User: How can a small helical protein cover greasy side chains on a surface that also carries both positive and negative charges? My target is a bacterial Xcc1710-like domain-containing protein, and the design is a 70-residue minibinder.

Target: MDVTPLVRSDAQVIQSYAGGGFKISSTQYDGPHYVSIETVTPWTAAKGKTVKDLTLEDFQPLIEVRADIDVVLLGTGEKIGLLSSAMRNALKQAGLTVEVMDTGAACRTYNVLIADGRRVVAALLPTA

Starting binder: MRLKDLKKEFEEVMKVNDAEEFLKELDKFEKIVIDEAFKRFGTKLFEDYVHFLDSVLKTGGEKYENLLNQ

Computed backbone of the complex, before any changes:
């Protein structure tokens, strides 16, 4: 008996990550994106950037709503990239908990965390 | 539950060879790992548990696909 689904039927679920983009709840999105349970938003400021090119300003939309986010999963592309210690500290001071992983890891982790009812945002750089 | 204990429990999950039973046990274990990670939210350990979760998702997913292809 299905009393209550853990994941809402309208939840944004990441289905694939290829071709420079993402298939999310049956819709194709090209380029970097923020993904939350309620919305998929272009991450325009990150277009064409690698993880080492990111600045604090690139995260400003998430910082503005930080009270509604438990964790941000930063997908760094096909291979895991590094945030500098200065950038990690700046994000922490801005109130974001950011976990850095390759984009595939971020997609897998995002899906199970929303299913567990966590308030998670995937901030995704594409793989190719 | 400490990360080394979770790793031992995962080894037991990985012994299940019926595809339907394996998926049920894997899903249950993933929820346990998520809960343990969030008990450590705000500490340095949180990252270690989240990375372990991803390894579980990747390794478990691969086994499940293999079981379906038998």
């Amino acid at each position: 008996m299905d009393v209550t689904p853990l994941v809402r039927s309208d939840a944004q679920v990441i289905q694939s990550y290829a071709g420079g983009g993402f298939k999310i709840s049956s819709t194709q999105y090209d380029g970097p994106h923020y993904v939350s349970i309620e919305t998929v938003t272009p991450w325009t400021a990150a277009k064409g950037k690698t993880v080492k090119d990111l600045t604090l300003e690139d995260f400003q939309p998430l910082i503005e709503v930080r009270a509604d986010i438990d964790v941000v999963l930063l997908g760094t592309g096909e291979k895991i990239g590094l945030l500098s210690s200065a950038m990690r500290n700046a994000l922490k001071q801005a109130g974001l908990t950011v976990e850095v992983m390759d984009t595939g890891a971020a997609c897998r982790t995002y899906n199970v965390l929303i299913a567990d009812g966590r308030r998670v945002v995937a901030a995704l750089l594409p793989t190719a | 539950m400490r990360l080394k204990d979770l790793k031992k429990e995962f080894e037991e999950v990985m012994k299940v060879n019926d595809a339907e039973e394996f998926l049920k046990e894997l899903d249950k274990f993933e929820k346990i790992v998520i809960d343990e990670a969030f008990k450590r939210f705000g500490t340095k350990l949180f990252e270690d548990y989240v990375h372990f979760l991803d390894s579980v998702l990747k390794t478990g997913g691969e086994k499940y696909e293999n079981l379906l292809n038998q």

Advisor: It has to fit the nonpolar surface while leaving charged groups with either a partner or access to water. Here the binder approaches with its second and third helices and the loop between them. All structures and binding outcomes in this conversation are computed, not measured. Each trial is compared with the baseline, the best design up to that point.

User: Binder Asp54, in helix 3, rests against target Ala105 and forms a salt bridge with Arg108. Is Asp54 to Gln likely to reinforce the interaction?

Advisor: No, it is predicted to undermine it severely. The variant has no reliable docked position, so its contacts are unknown. Losing the negative charge near target Arg108 is a plausible cause.

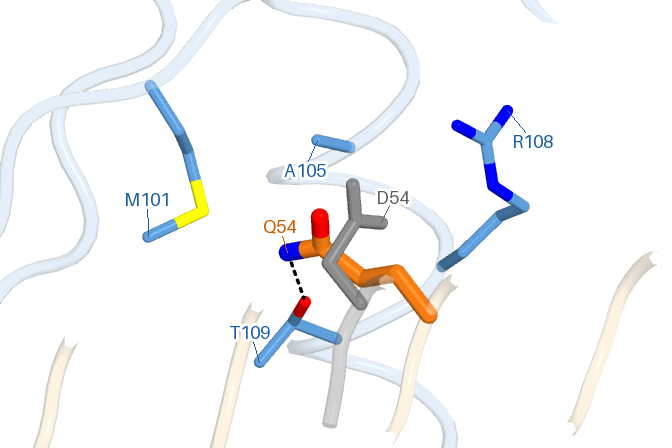
Asp54 to Gln, with the old side chain gray, the new one orange, and target Met101, Ala105, Arg108 and Thr109 blue. Dashes in these pictures mark polar contacts in a single prediction; the text follows the consensus of the predictions, so the two can differ.

User: Binder Glu30, in helix 2, only grazes target Val112. Does Glu30 to Ile make a better or a worse binder?

Advisor: A better one, by prediction. Ile30 packs against Val112, whose nonpolar side chain probably suits a branched hydrocarbon better than a carboxylate. This becomes the baseline.

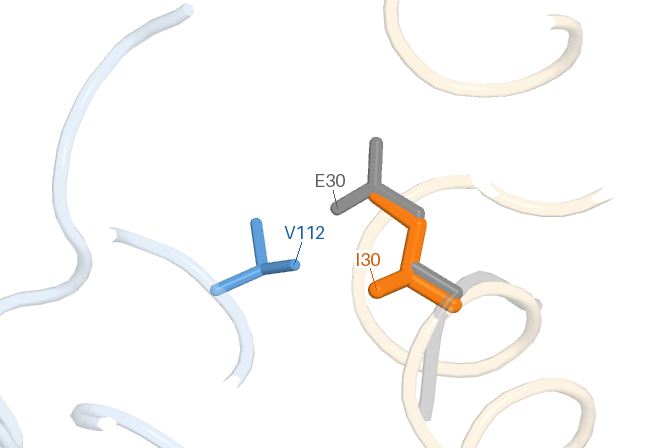
Glu30 to Ile beside target Val112.

User: Binder Glu47, in helix 3, lies close to another acid, target Glu99. What happens to binding with Glu47 to Ser?

Advisor: Predicted binding increases greatly. Ser47 hydrogen-bonds to Glu99, so a small hydroxyl seems to turn a repulsion into an attraction. The baseline now carries Ile30 and Ser47.

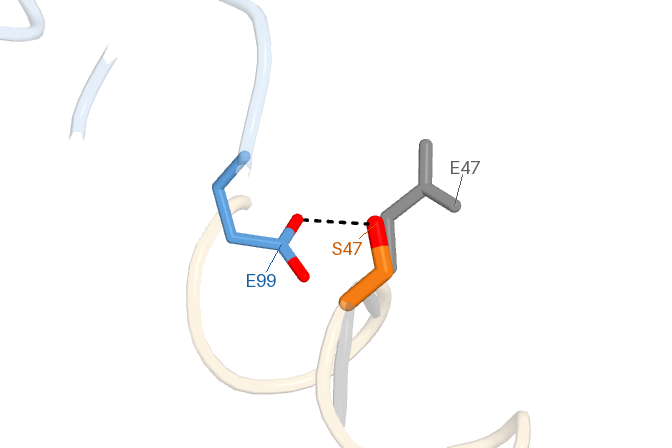
Glu47 to Ser beside target Glu99.

User: Binder Ser47 has that hydrogen bond, while binder Lys58 lies against the similarly charged target Arg108. Tell me whether Ser47 to Asn with Lys58 to Asp affects binding.

Advisor: It seems to: modelled binding weakens sharply, and the binder cannot be placed with confidence. An acid near Arg108 looks attractive on paper, but this trial cannot separate its effect from that of replacing the serine.

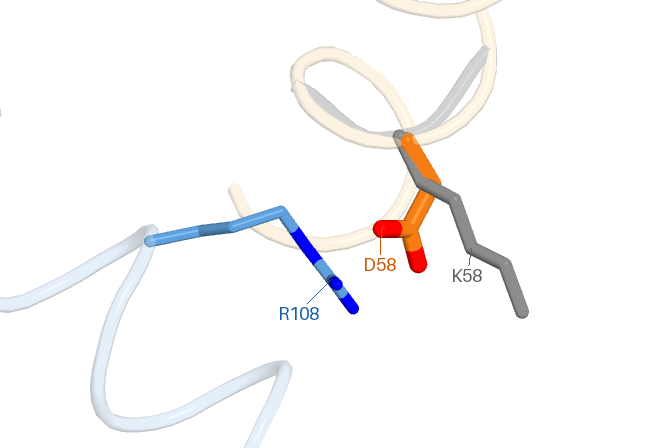
Lys58 to Asp near target Arg108, with the variant laid onto the earlier design's pose.

User: Binder Asp54 pairs with target Arg108, and binder Leu57 contacts target Arg108 and Val112. Are Asp54 to Asn and Leu57 to Val together likely to strengthen the interaction?

Advisor: No, the prediction is far worse. The binder shifts: Asn54 only brushes target Arg118, Val57 meets target Glu99, and binder Ile30 leaves Val112. Removing the charge at position 54 may again contribute, though neither mutation is isolated here.

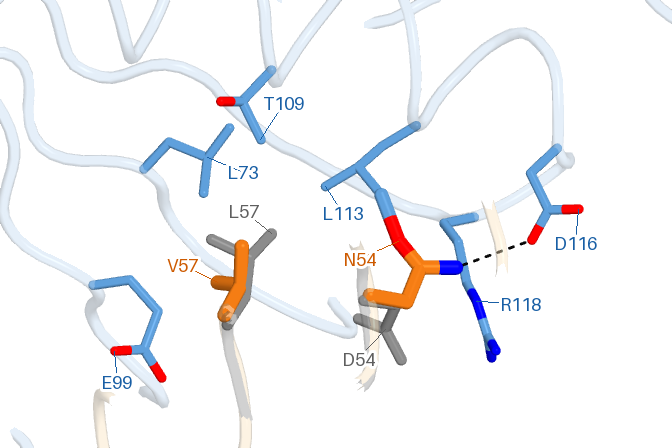
Asp54 to Asn and Leu57 to Val, with target residues including Glu99 and Arg118, and the old binder laid onto the new pose.

User: Binder Leu53, in helix 3, lightly touches target Thr109, Val112 and Leu113. Is the binder better or worse with Leu53 to Phe?

Advisor: Much worse, as computed. Phe53 packs against Thr109 and Val112, but the binder moves, and its Ile30 and Ile34 both lose Val112. The ring may need more room than the original arrangement allows.

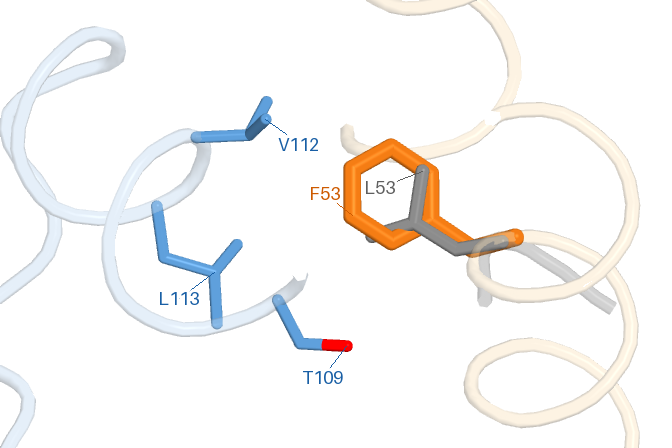
Leu53 to Phe among target Thr109, Val112 and Leu113.

User: At that same lightly touching position, what happens with Leu53 to Trp?

Advisor: Predicted binding drops steeply. Trp53 reaches target Val112, but the pose changes and binder Phe41 loses target Asp70 and Thr97. Both aromatic replacements suggest that a light contact need not mean there is space to fill.

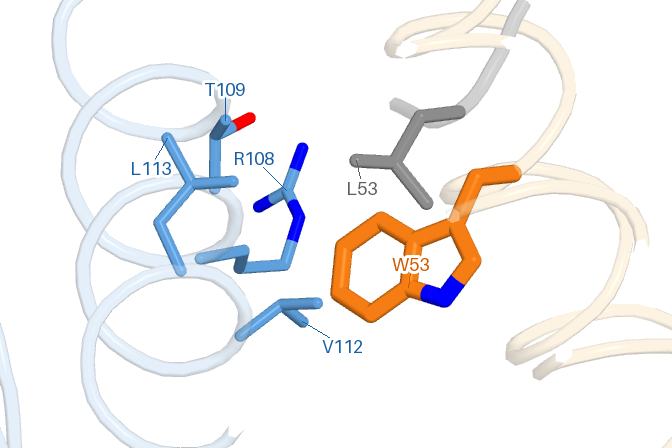
Leu53 to Trp with target Arg108, Thr109, Val112 and Leu113.

User: Binder Phe41, in the loop, lies against target Asp70 and Thr97. Tell me whether Phe41 to Asn matters.

Advisor: It appears to: computed binding weakens. Asn41 scarcely reaches either residue, and binder Ile30 loses target Val112, although binder Ile34 gains target Arg118. The small amide probably cannot replace the ring's broad surface.

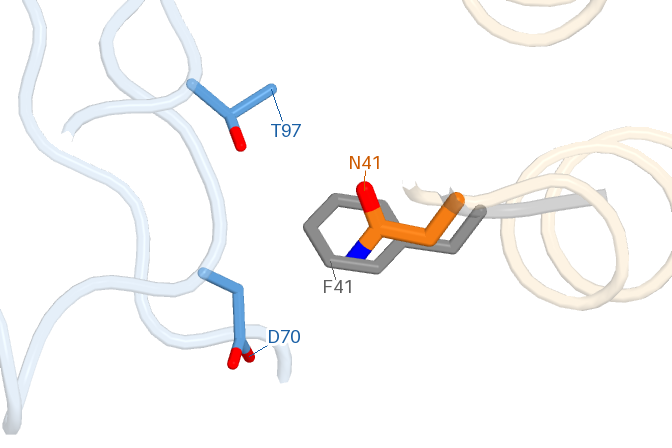
Phe41 to Asn beside target Asp70 and Thr97.

User: Binder Phe46, in helix 3, packs against target Val71 and Glu99. Is Phe46 to Tyr likely to reinforce binding?

Advisor: No, a large loss is predicted, with no dependable model of the complex. The added hydroxyl might crowd the site or be buried without a partner, but there are no contacts to confirm either idea.

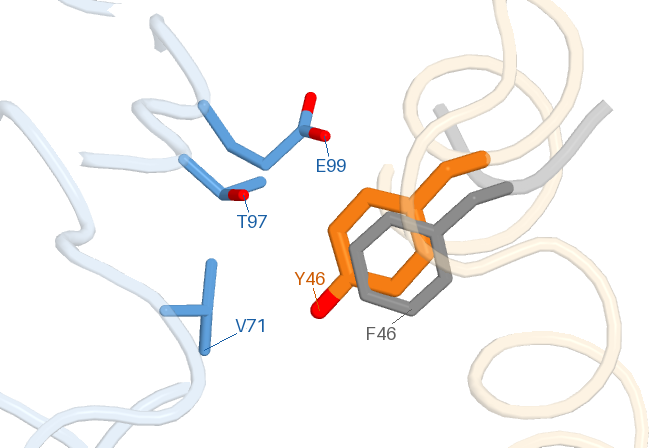
Phe46 to Tyr with target Val71, Thr97 and Glu99.

User: Binder Asp54 and Lys58 both meet target Arg108, with opposite and like charge respectively. Do Asp54 to Phe and Lys58 to Asp give a better or a worse binder?

Advisor: A far worse one in the prediction, again without a trustworthy pose. An acid at 58 apparently cannot stand in for the one at 54, although the new ring or Asp58 could also do harm itself.

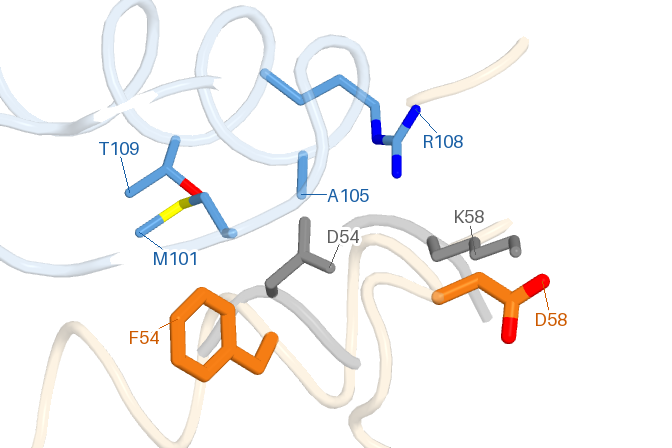
Asp54 to Phe and Lys58 to Asp with target Met101, Ala105, Arg108 and Thr109.

User: Binder Lys31, in helix 2, makes only glancing contact with target Leu6 and Asp116. What does Lys31 to His do to binding?

Advisor: Binding is expected to decrease. His31 packs against Asp116 and hydrogen-bonds to it, so the contacts don't explain the loss. Perhaps lysine's positive charge is worth more beside this acid.

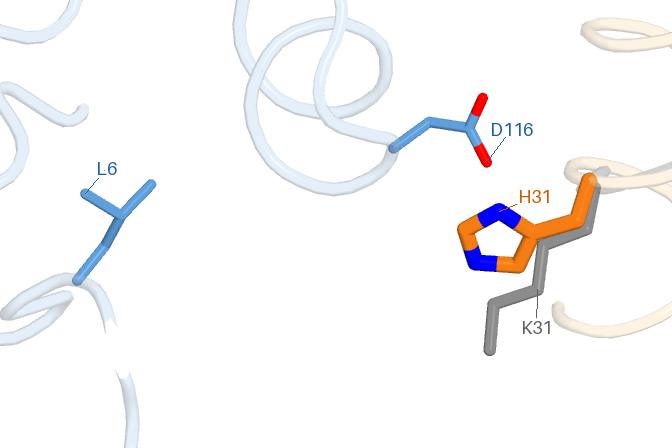
Lys31 to His near target Leu6 and Asp116.

User: Back at binder Asp54, with its contacts to target Ala105 and Arg108, tell me whether Asp54 to Glu affects binding.

Advisor: It doesn't appear to: the prediction is about level, and the baseline keeps Asp54. Glu54 lacks the salt bridge, packs against target Met101 and Ala105, and approaches the like charge of Asp102. Binder Lys58 leaves Arg108, binder Phe46 gains target Thr97, and binder Val50 and His51 engage target Glu99. These adjustments may offset the lost bridge, so an acid here may matter more than that exact pairing.

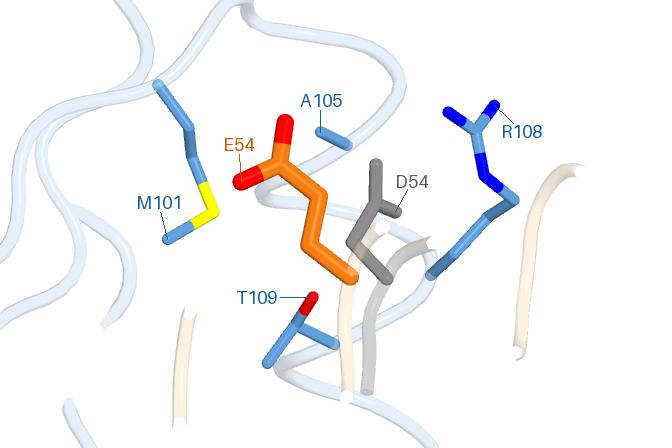
Asp54 to Glu with target Met101, Ala105, Arg108 and Thr109.

User: In helix 2, binder Ile34 contacts target Val112, Leu113 and Asp116, while binder Asp35 sits near Asp116 and forms a salt bridge with target Arg118. Is Ile34 to Leu with Asp35 to Gln likely to strengthen the interaction?

Advisor: No, it is predicted to weaken it. Leu34 loses Leu113, which binder Phe38 picks up, Gln35 has no lasting contact, and binder Ile30 loses Val112. Either mutation could be responsible.

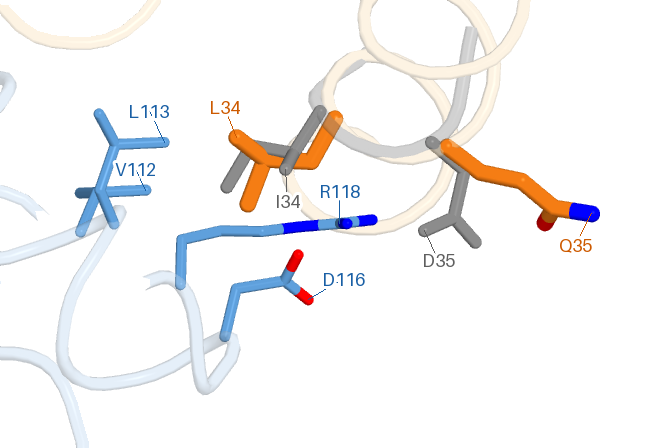
Ile34 to Leu and Asp35 to Gln with target Val112, Leu113, Asp116 and Arg118.

User: Starting from those same isoleucine contacts, is Ile34 to Leu alone better or worse?

Advisor: Worse, as modelled. The same packing changes appear at binder positions 30, 34 and 38, so they don't require the Asp35 mutation. Leucine is as large as isoleucine but branches farther from the backbone, which suggests that shape matters here.

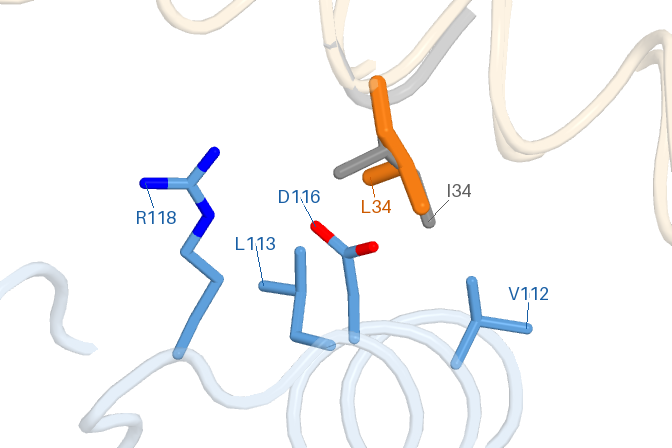
Ile34 to Leu with target Val112, Leu113, Asp116 and Arg118.

User: Binder Val50, in helix 3, hardly reaches target Glu99, Met101 and Thr109. What happens with Val50 to Leu?

Advisor: Predicted binding increases. Leu50 rests against Glu99, its extra carbon probably closing a small gap. It joins Ile30 and Ser47 in the baseline.

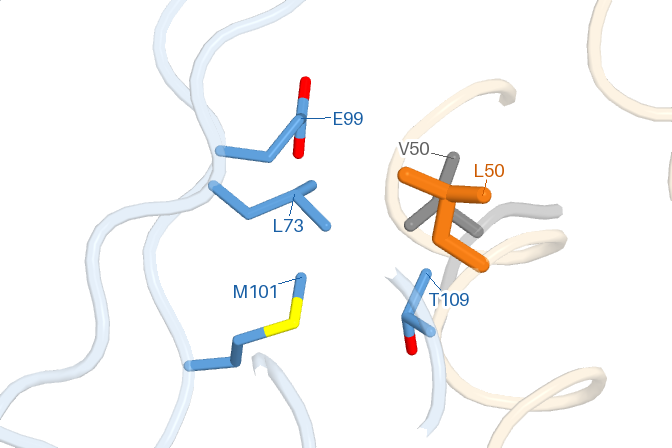
Val50 to Leu with target Leu73, Glu99, Met101 and Thr109.

User: In this baseline, binder Phe38 in helix 2 contacts target Leu113 and Arg118. Tell me whether Phe38 to Trp changes binding.

Advisor: Apparently not: computed binding is comparable, so Phe38 stays. Trp38 keeps both contacts and adds target Asp70 and Val71. The cost of accommodating the larger ring may cancel the extra packing.

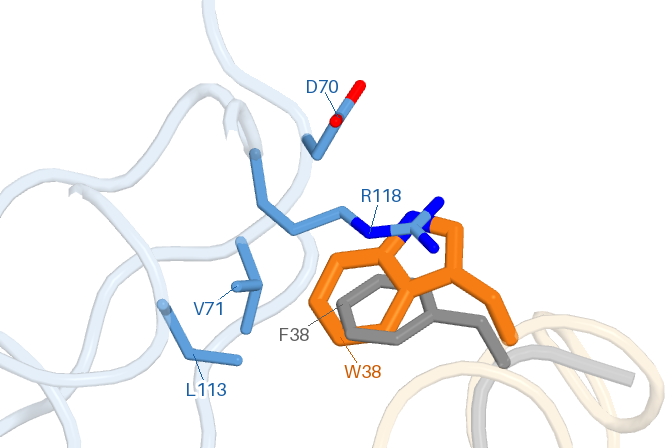
Phe38 to Trp with target Asp70, Val71, Leu113 and Arg118.

User: Binder Tyr64, in helix 3, has no persistent target contact. Is Tyr64 to Ile likely to reinforce the interaction?

Advisor: No, it is predicted to leave it much as it is. Ile64 finds no steady partner either, which probably explains the indifference. The baseline keeps Tyr64.

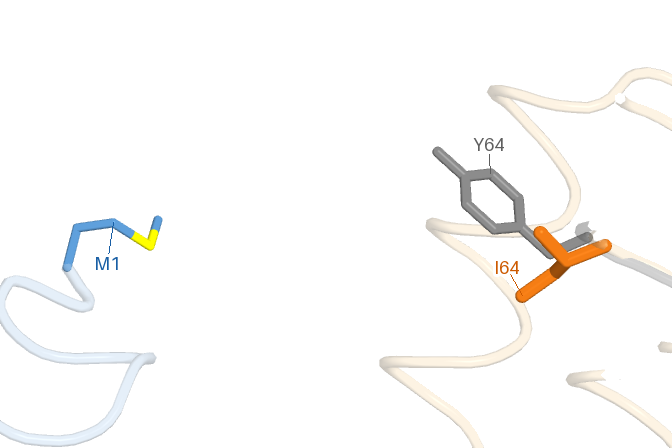
Tyr64 to Ile with target Met1.

User: Binder Asp27, in helix 2, has no stable contact, while binder Leu57 lies against target Arg108 and Val112. Do Asp27 to Gln and Leu57 to Val make a better or a worse binder?

Advisor: A better one by prediction, and both are kept. Gln27 hydrogen-bonds to the backbone of target Val3 and packs against Pro5, while Val57 retains the leucine's partners. Binder Leu23 and Leu26 now meet Val3, and binder Lys31 forms a salt bridge with target Asp116. Engaging the target's N-terminal segment may explain the gain, but neither mutation is tested alone. Valine's acceptability here also casts suspicion on Asn54 in their earlier pairing.

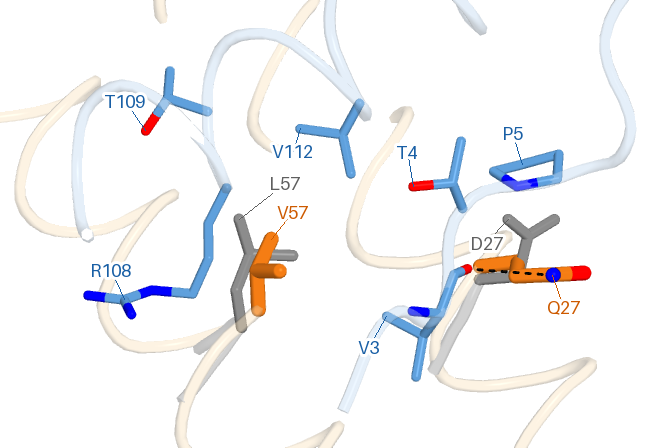
Asp27 to Gln and Leu57 to Val with target residues including Val3, Pro5, Arg108 and Val112.

User: Which design is best overall?

Advisor: The one combining Asp27 to Gln, Glu30 to Ile, Glu47 to Ser, Val50 to Leu and Leu57 to Val. It is predicted to bind far better than the start, with a confidently modelled interface.

Its sequence: MRLKDLKKEFEEVMKVNDAEEFLKELQKFIKIVIDEAFKRFGTKLFSDYLHFLDSVVKTGGEKYENLLNQ

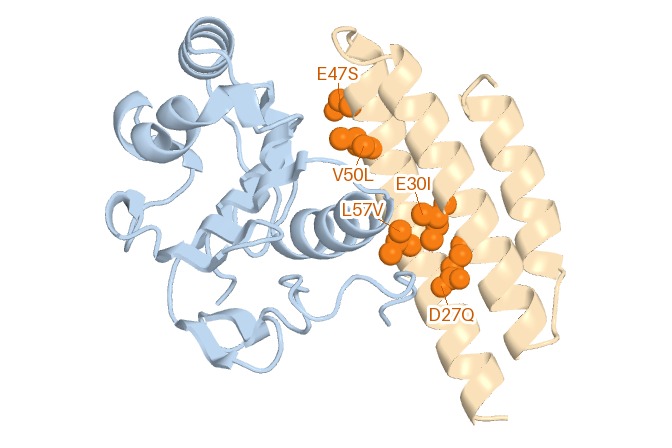
The final complex, with the target pale blue, the binder pale orange, and side chains that differ from the start as orange spheres.

User: What does this target want from a binder?

Advisor: The predictions favor aliphatic side chains around target Val112: isoleucine at binder positions 30 and 34, leucine at 53, and valine or leucine at 57. Near target Glu99, they favor a small hydrogen-bond donor at 47 and leucine at 50. Phenylalanines at 41 and 46 cover target Asp70, Thr97 and Val71, while position 38 accepts phenylalanine or tryptophan.

Among polar positions, they favor an acid at 54, near target Arg108, and lysine at 31, beside target Asp116. The best design also pairs binder Asp35 with target Arg118 and reaches the target's N-terminal backbone through Gln27, though neither contribution is isolated.

They disfavor glutamate at 30 or 47, large rings at 53, leucine at 34, histidine at 31, asparagine at 41 and tyrosine at 46. Every variant without an acid at 54 also fares far worse. Added contacts seem to help most when the side chain fits without displacing the packing around it.